Student: The target is 4-aminobutyrate aminotransferase from Legionella cherrii, possibly just one domain of it: MKHVSTLSKVLHTKLSGFKEKYEIVGDFRGLGVMQAIELVEDKTTKEPNKAAADRLTRFCLEHGLVVLSCGGYGNVIRLLMPLSTDVNDLEIGLSIIEKGLKTL

The starting binder is a nanobody: QVQLQESGGGLVQAGGSLRLSCTVSGRTSSDYFMGWFRQAAGKGREFVAAMIWGGGSTYHTDSVKGRFTISKDSAKNTMYLQMNSLKPEDTAVYYCAHVDLEDATIGLEKNLNWGQGTQVTVSS

A model of the two together, with the target as the first chain:
């Protein structure tokens, strides 16, 4: 339980930070052992931003992290971050995602 | 355990074409990532192209966009990389990579399943 609680705190803290810091991040949510980030044109309207999702996905792949776009509009990034994940690997993955967000 | 077998590498002149294949065998889910990476001598491994097997999404790095096309044959469990307008800088060992999307493993490169690689050499 201690490991799961640590991962949950890291995920929530970082993803909440992304939502607050980056205009293009409209929401985030947990999907069991997977997490998702919704990319938008505008936080108020929540207009889907597929181009940002495609760019972020490509950035992550180019920097050694597999992430996947999904959702009906292709603007949701699914993170493959299981509860058994090494905290260091989780932090590396989140760092790659944030670097990608900075380029959008 | 998934096994990946690459084929189709070889020697080709600049401007030429090659088609790489990666056949997946063993236990698979209906939804998984497949990708091509390459490693030139003395360099790190770099992403080339990728697809989601159960979906239609494909991705290519900028340096190969418009020249390389990723595709699949679901009946043969085979992913292809059609490489056109080849340049000497495309010379590398090309690796097939896989990760099952129902697997709760983080998608860092260290956590992917890798093929043995196939050499592509583009001469001037």
């Amino acid at each position: 339980m201690k490991h799961v609680s640590t991962l949950s705190k890291v995920l929530h803290t970082k993803l909440s930070g992304f939502k607050e810091k980056y205009e293009i991040v409209g929401d985030f949510r947990g999907l069991g052992v997977m997490q998702a980030i919704e990319l938008v044109e505008d936080k108020t309207t929540k207009e889907p931003n597929k181009a940002a999702a495609d760019r972020l996905t490509r950035f992550c792949l180019e920097h050694g992290l597999v992430v996947l776009s999904c959702g009906g509009y292709g603007n949701v990034i699914r993170l493959l971050m299981p509860l058994s994940t090494d905290v260091n690997d989780l932090e590396i993955g989140l760092s790659i995602i944030e670097k990608g967000l900075k380029t959008l | 355990q998934v096994q990946l077998q690459e084929s189709g590498g070889g020697l080709v002149q600049a401007g030429g074409s090659l088609r790489l294949s990666c056949t997946v065998s063993g236990r698979t889910s209906s939804d998984y990532f497949m990708g091509w990476f390459r490693q030139a001598a003395g360099k790190g491994r770099e992403f080339v192209a990728a697809m989601i097997w159960g979906g239609g999404s494909t991705y290519h790095t900028d340096s190969v966009k418009g020249r390389f096309t990723i595709s699949k044959d679901s009946a043969k469990n085979t992913m292809y990389l059609q490489m056109n307008s080849l340049k000497p800088e495309d010379t590398a060992v090309y690796y097939c990579a896989h990760v099952d999307l129902e697997d709760a493993t983080i998608g860092l490169e260290k956590n992917l399943n890798w093929g043995q690689g196939t050499q592509v050499t583009v001469s001037s």

Where do they meet?

Tutor: The nanobody's CDR1, CDR2 and framework cover the target helix bearing Leu61, along with nearby Val66 and Leu68. CDR3 runs beside the target's Gly64 to Val66 loop and reaches Pro82 and Asp89. Numbering is sequential along each chain, with no antibody scheme. Every structure and binding verdict here comes from computation, not experiment.

Student: Each trial mutates the incumbent, the best design so far. What does Y59G do? Binder Tyr59, in CDR2, rests on target Thr57 and Leu61 and hydrogen-bonds to Ser69.

Tutor: It is strongly disfavored by the calculation, and no reliable pose emerges. Glycine removes the whole side chain, probably leaving that helix face uncovered.

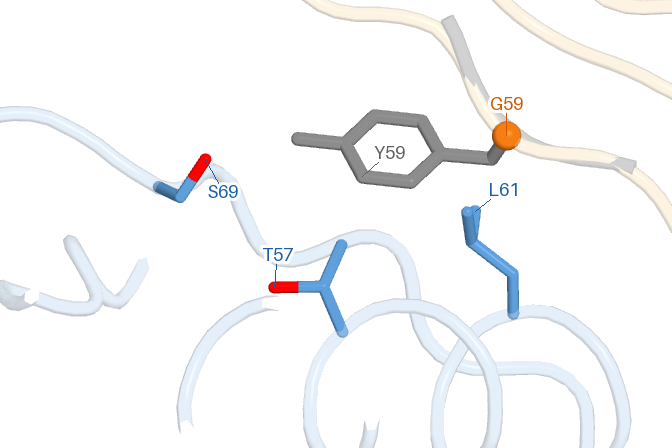
Y59G beside target Thr57, Leu61 and Ser69, with the old side chain gray, the new residue orange and target residues blue. Each close-up shows one of several predicted models, with close polar atoms joined by dashes; only those that persist from model to model count as bonds in the text.

Student: And T105L with I106Q, in CDR3? Thr105 only grazes target Leu80 and Pro82, while Ile106 lies against Pro82, Thr85 and Asp89.

Tutor: The pair ranks lower, with the binder's placement uncertain. Polar glutamine may be a poor substitute for isoleucine, but the two effects cannot be separated.

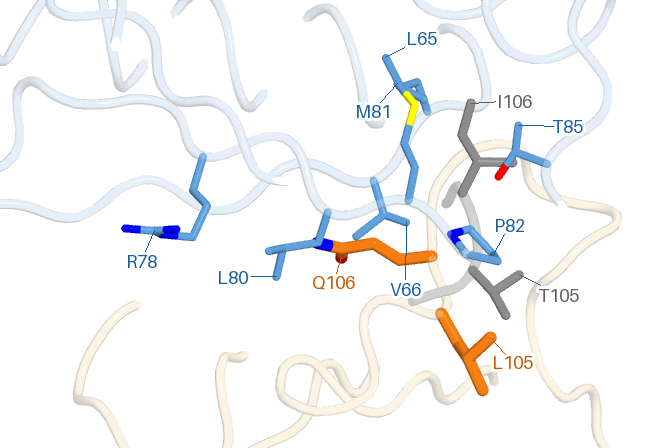
T105L and I106Q near target Leu80, Pro82 and Thr85.

Student: What about Y59R with L101I? Tyr59 covers target Thr57 and Leu61, and CDR3's Leu101 touches target Leu68 and Leu80.

Tutor: Together they are predicted to impair binding severely, and the pose is unresolved. As with glycine, losing the aromatic ring is a plausible cause, though L101I may contribute.

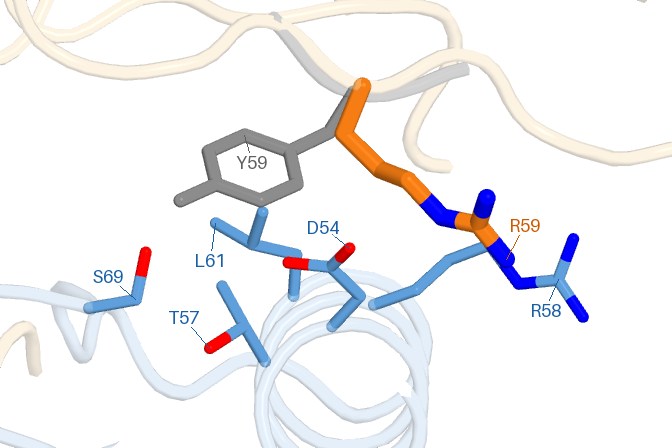
Y59R near target Thr57, Arg58 and Leu61.

Student: Binder Leu108, in CDR3, sits against target Leu65, Asp89 and Ile92. How does L108F fare?

Tutor: It ranks lower. There is no trustworthy pose to inspect, but a broad, rigid ring may fit poorly between the target's loop and helix.

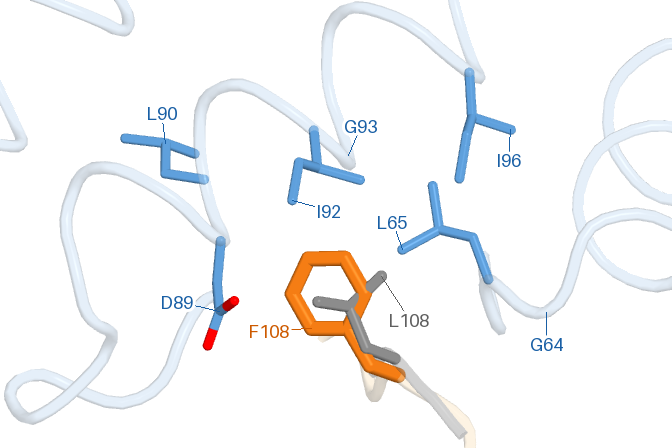
L108F among target Leu65, Asp89 and Ile92.

Student: Its neighbor Gly107 makes a backbone hydrogen bond with target Val66. What happens with G107D?

Tutor: The calculation heavily disfavors it and settles on no clear pose. Burying a carboxylate beside this largely nonpolar loop could be costly, since it must give up water.

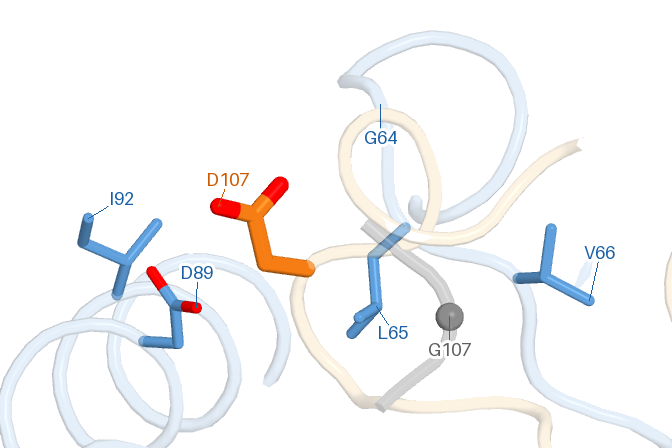
G107D beside target Leu65, Val66 and Asp89.

Student: What of V99F with L112V, both in CDR3? Val99 has no consistent target contact, and Leu112 leans on target Val66.

Tutor: Binding is predicted to be impaired, and the arrangement is uncertain. Valine might fall short of Val66, or phenylalanine might disturb CDR3's shape.

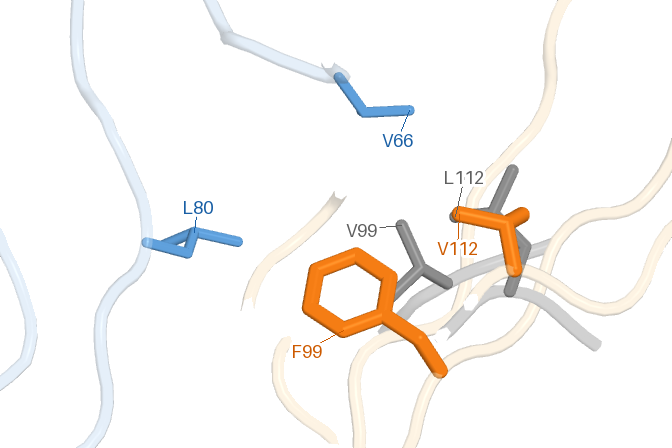
V99F and L112V with target Val66 and Leu80.

Student: Binder Glu109, also in CDR3, lies against target Gly64, their backbones hydrogen-bonded. What does E109R do?

Tutor: It is predicted to improve binding, and the variant becomes the incumbent. Arg109 stays against Gly64, and its hydrogen bonds now go to the backbone of target Leu61 and Glu62. Carbonyls at a helix's C-terminal end likely suit a positive donor better than glutamate, especially with acidic Glu62 nearby.

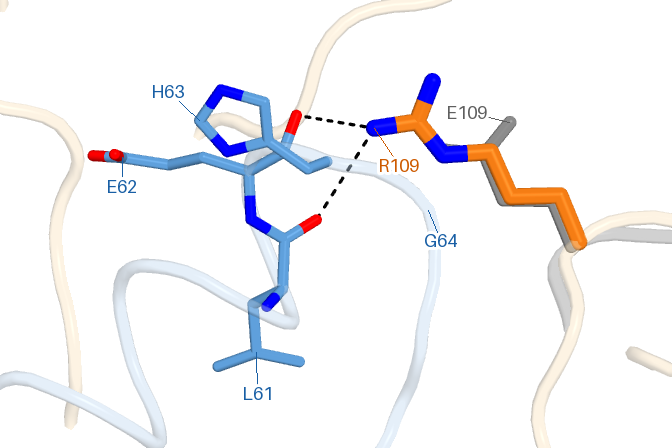
E109R beside target Leu61, Glu62 and Gly64.

Student: And L112I alone, changing the leucine that touches target Val66?

Tutor: It ranks far lower, without a dependable pose. Isoleucine, like the earlier valine, branches right beside the backbone, so leucine's shape seems to matter beyond its hydrophobicity.

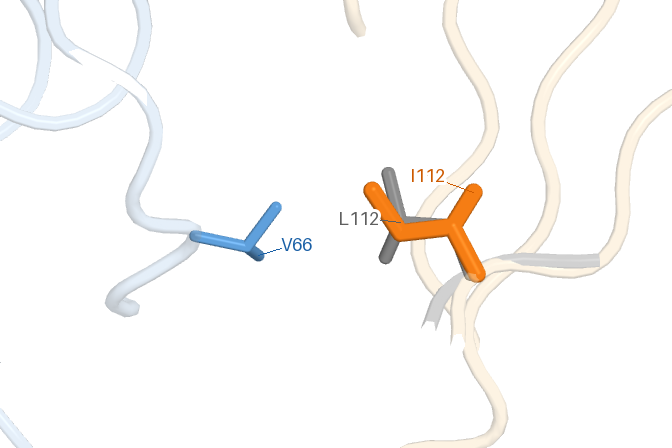
L112I next to target Val66.

Student: CDR1's Phe33 covers target Leu61 and Val66. How is F33M judged?

Tutor: It is sharply disfavored, and the binder cannot be placed with confidence. Flexible methionine presumably cannot replace a flat ring spanning two nonpolar side chains.

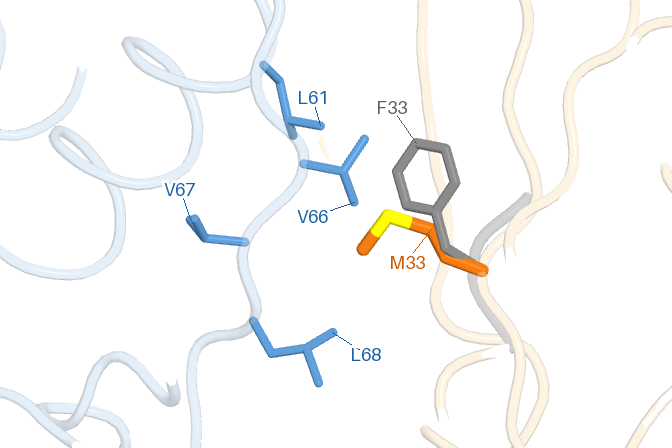
F33M near target Leu61, Val66 and Leu68.

Student: What about I52L, where CDR2 touches target Leu68?

Tutor: The ranking is essentially unchanged, so Ile52 stays. Leucine keeps the Leu68 contact, and binder Ile106 picks up target Leu65. Either isomer apparently supplies enough nonpolar surface.

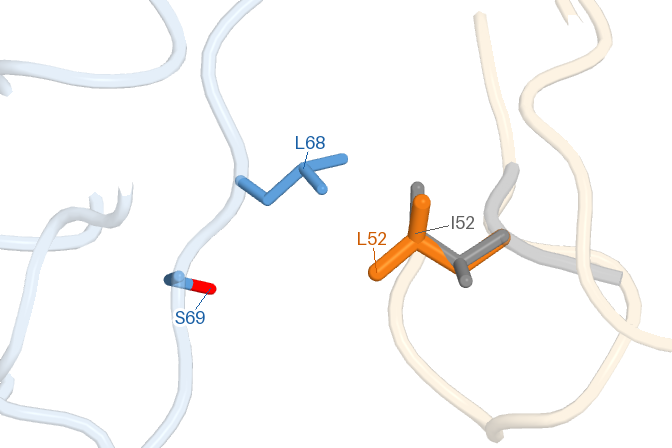
I52L beside target Leu68 and Ser69.

Student: Next come G107Q and K110R together. Gly107 pairs with the backbone of target Val66, and CDR3's Lys110 forms a salt bridge with target Asp89.

Tutor: The calculation favors the pair, and both join the incumbent. The backbone bond and salt bridge persist. Binder Thr105 gains contact with target Leu68 and Arg78, hydrogen-bonding to the latter's backbone, while Ile106 leaves target Thr85 and Leu108 leaves target Leu65. CDR3 appears to reseat itself, though this trial cannot say which mutation is responsible.

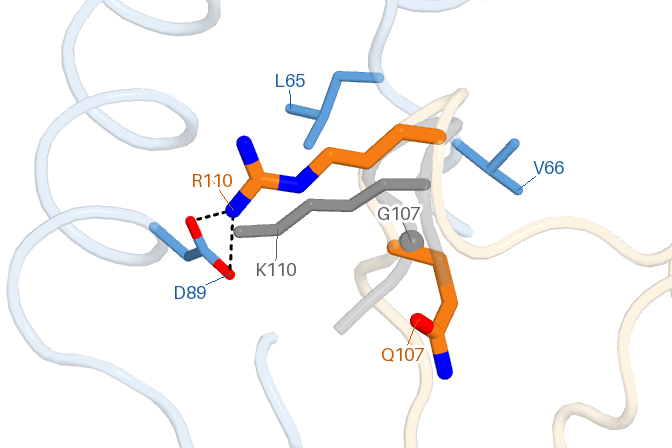
G107Q and K110R with target Leu65, Val66 and Asp89.

Student: Binder Thr105 now touches target Leu68, Arg78 and Leu80, hydrogen-bonding to the backbone of the latter two. What does T105F do?

Tutor: It ranks about level and is not kept. Phenylalanine retains contact with Arg78 and Leu80 and the main-chain bond to Leu80. Binder Asn111 gains a hydrogen bond to target Asp89, while Arg109 loses those to target Leu61 and Glu62. The ring's packing may offset the missing hydroxyl.

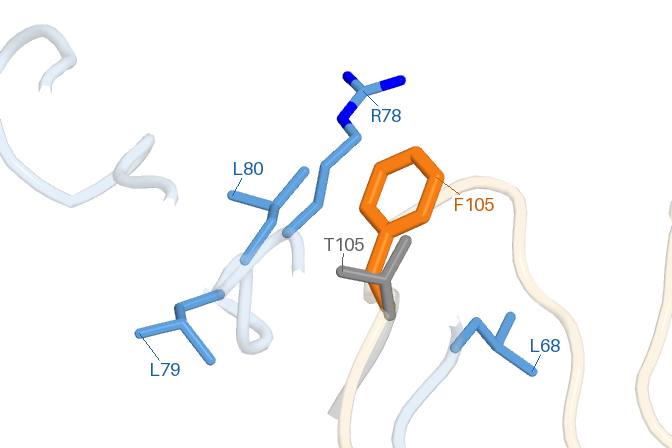
T105F near target Leu68, Arg78 and Leu80.

Student: And A104L? That CDR3 alanine rests on target Pro82.

Tutor: It is disfavored. Leucine reaches target Met81 as well as Pro82, and binder Ile106 adds target Leu80, so the contacts do not explain the decline.

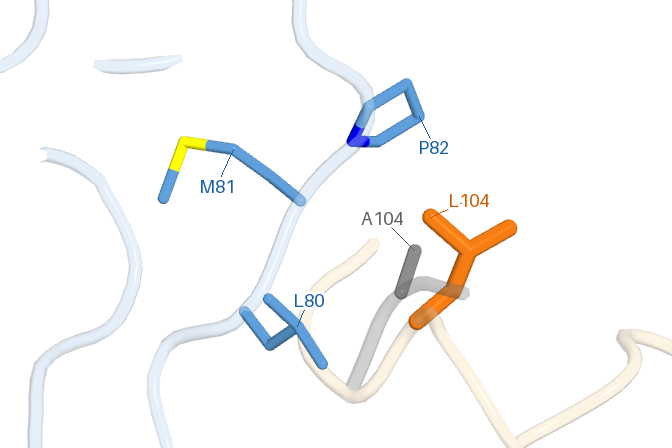
A104L beside target Leu80, Met81 and Pro82.

Student: In the incumbent, Ile106 nestles among target Leu65, Val67, Leu79 and Met81. What about I106R?

Tutor: It is predicted to impair binding greatly, leaving no credible pose. Those residues form a hydrophobic pocket, which probably offers nothing to compensate a buried charge.

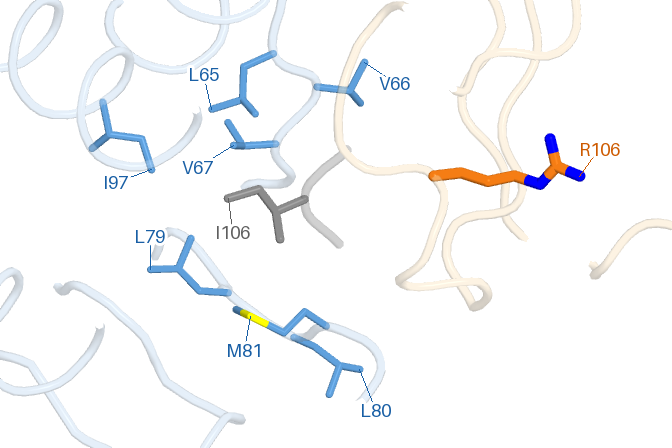
I106R among target Leu65, Val67, Leu79 and Met81.

Student: Binder Gln107 has the backbone bond to target Val66. How does Q107L compare?

Tutor: It ranks higher and becomes the incumbent. That bond remains, binder Phe33 gains target Leu68, and Asn111 hydrogen-bonds to target Asp89. Meanwhile binder Ala104, Thr105 and Arg109 lose their links to target Pro82, Leu68 and Leu61, respectively. Leucine makes no new contact itself, so it may act through loop shape.

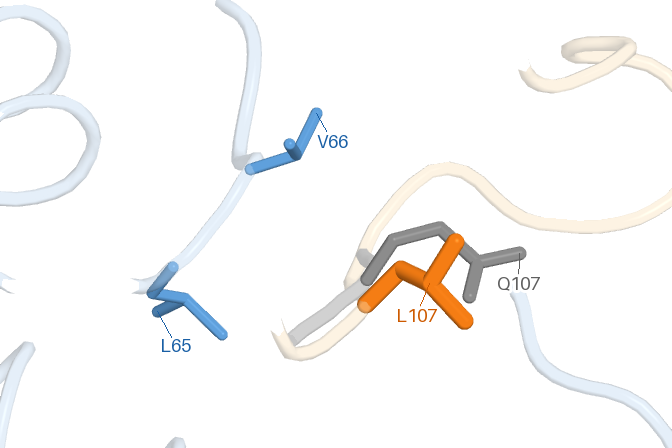
Q107L beside target Leu65 and Val66.

Student: What about Y59H, with the tyrosine still lying on target Thr57 and Leu61?

Tutor: The calculation disfavors it. Histidine keeps both contacts, and binder Ala104 regains target Pro82. A smaller, more polar ring probably covers the helix less well, consistent with the glycine and arginine trials.

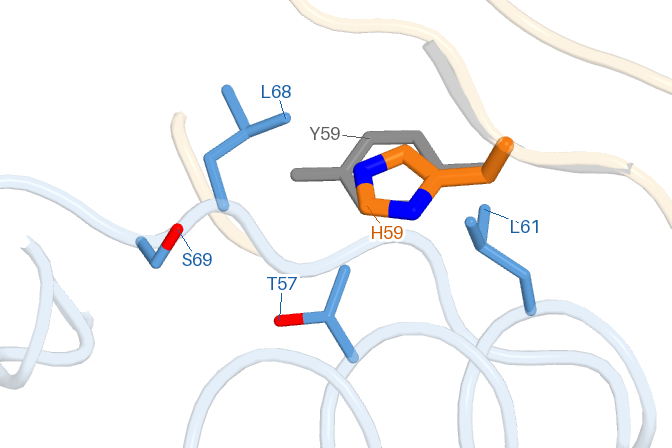
Y59H near target Thr57, Leu61 and Leu68.

Student: CDR3's Asp103 just brushes target Leu80, Met81 and Pro82. What follows from D103I?

Tutor: Predicted binding improves, and the mutation is carried forward. Isoleucine touches the same residues just as lightly, so contacts give no explanation. Removing a charge beside a nonpolar patch is one possibility.

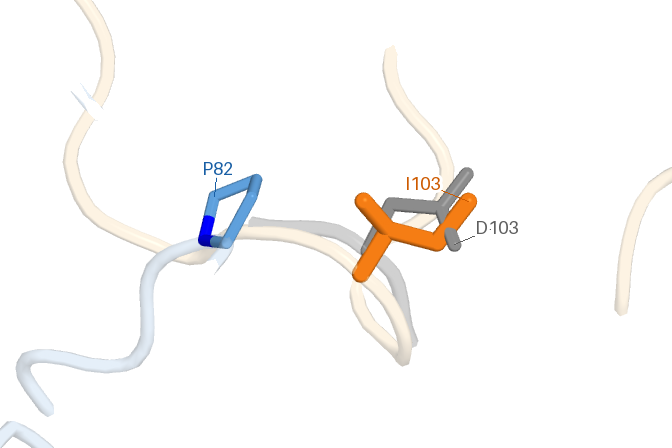
D103I near target Pro82.

Student: L107G restores the original residue where leucine pairs with the backbone of target Val66. What happens?

Tutor: It ranks far below the incumbent. The backbone bond survives and binder Arg109 hydrogen-bonds to target Leu61 and Glu62 again, but Ile106 loses target Val67. An uncharged side chain at 107 may restrain the loop and keep Ile106 seated, without aspartate's burial cost.

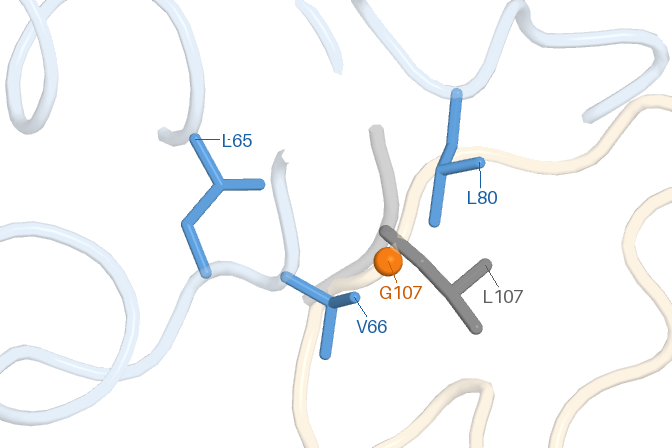
L107G with target Leu65, Val66 and Leu80.

Student: And T105L alone? Thr105 touches target Arg78 and Leu80 and hydrogen-bonds to their backbone.

Tutor: It is strongly disfavored. Leucine keeps the Leu80 contact and main-chain bond but loses Arg78 and the hydroxyl's bonds, and binder Asn111 releases target Asp89. Phenylalanine also lacks the hydroxyl yet stays against Arg78, so losing both may be what hurts.

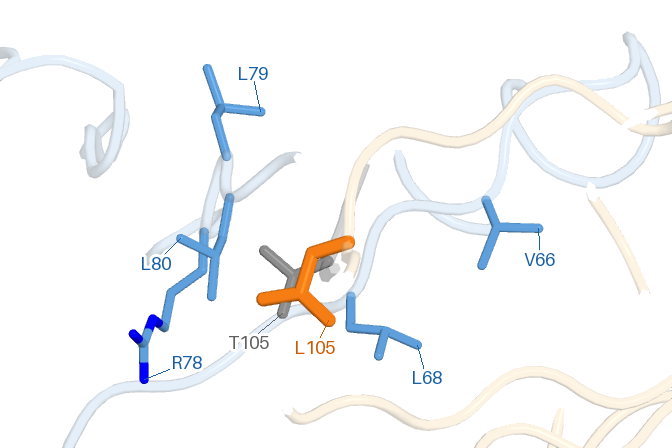
T105L near target Arg78, Leu79 and Leu80.

Student: Which design is best overall?

Tutor: The one carrying D103I, G107L, E109R and K110R, which ranks far above the start and has a confidently predicted interface: QVQLQESGGGLVQAGGSLRLSCTVSGRTSSDYFMGWFRQAAGKGREFVAAMIWGGGSTYHTDSVKGRFTISKDSAKNTMYLQMNSLKPEDTAVYYCAHVDLEIATILLRRNLNWGQGTQVTVSS

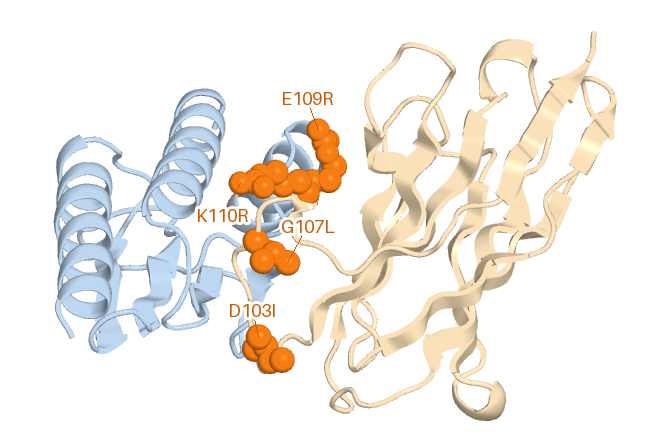
The final complex, with the target pale blue, the binder pale orange and side chains changed from the start as orange spheres.

Student: So what does this target want from a binder?

Tutor: The predictions favor well-shaped nonpolar cover over target Leu61, Val66 and Leu68: aromatic Phe33 and Tyr59, leucine at 112, and isoleucine or leucine at 52. In CDR3, they favor Ile106 in the hydrophobic pocket, Thr105 against the backbone of target Arg78 and Leu80, with phenylalanine tolerated, and leucine at 107 and 108. Isoleucine beats aspartate at 103 despite little contact.

Around that core, they favor arginine at 109 by the target's helix end, although its bonds to the helix come and go, and they retain a positive residue at 110 facing target Asp89.

They argue against charge at 106, glycine or aspartate at 107, leucine at 104 or 105, phenylalanine at 108, branching next to the backbone at 112, and giving up the large rings at 33 and 59.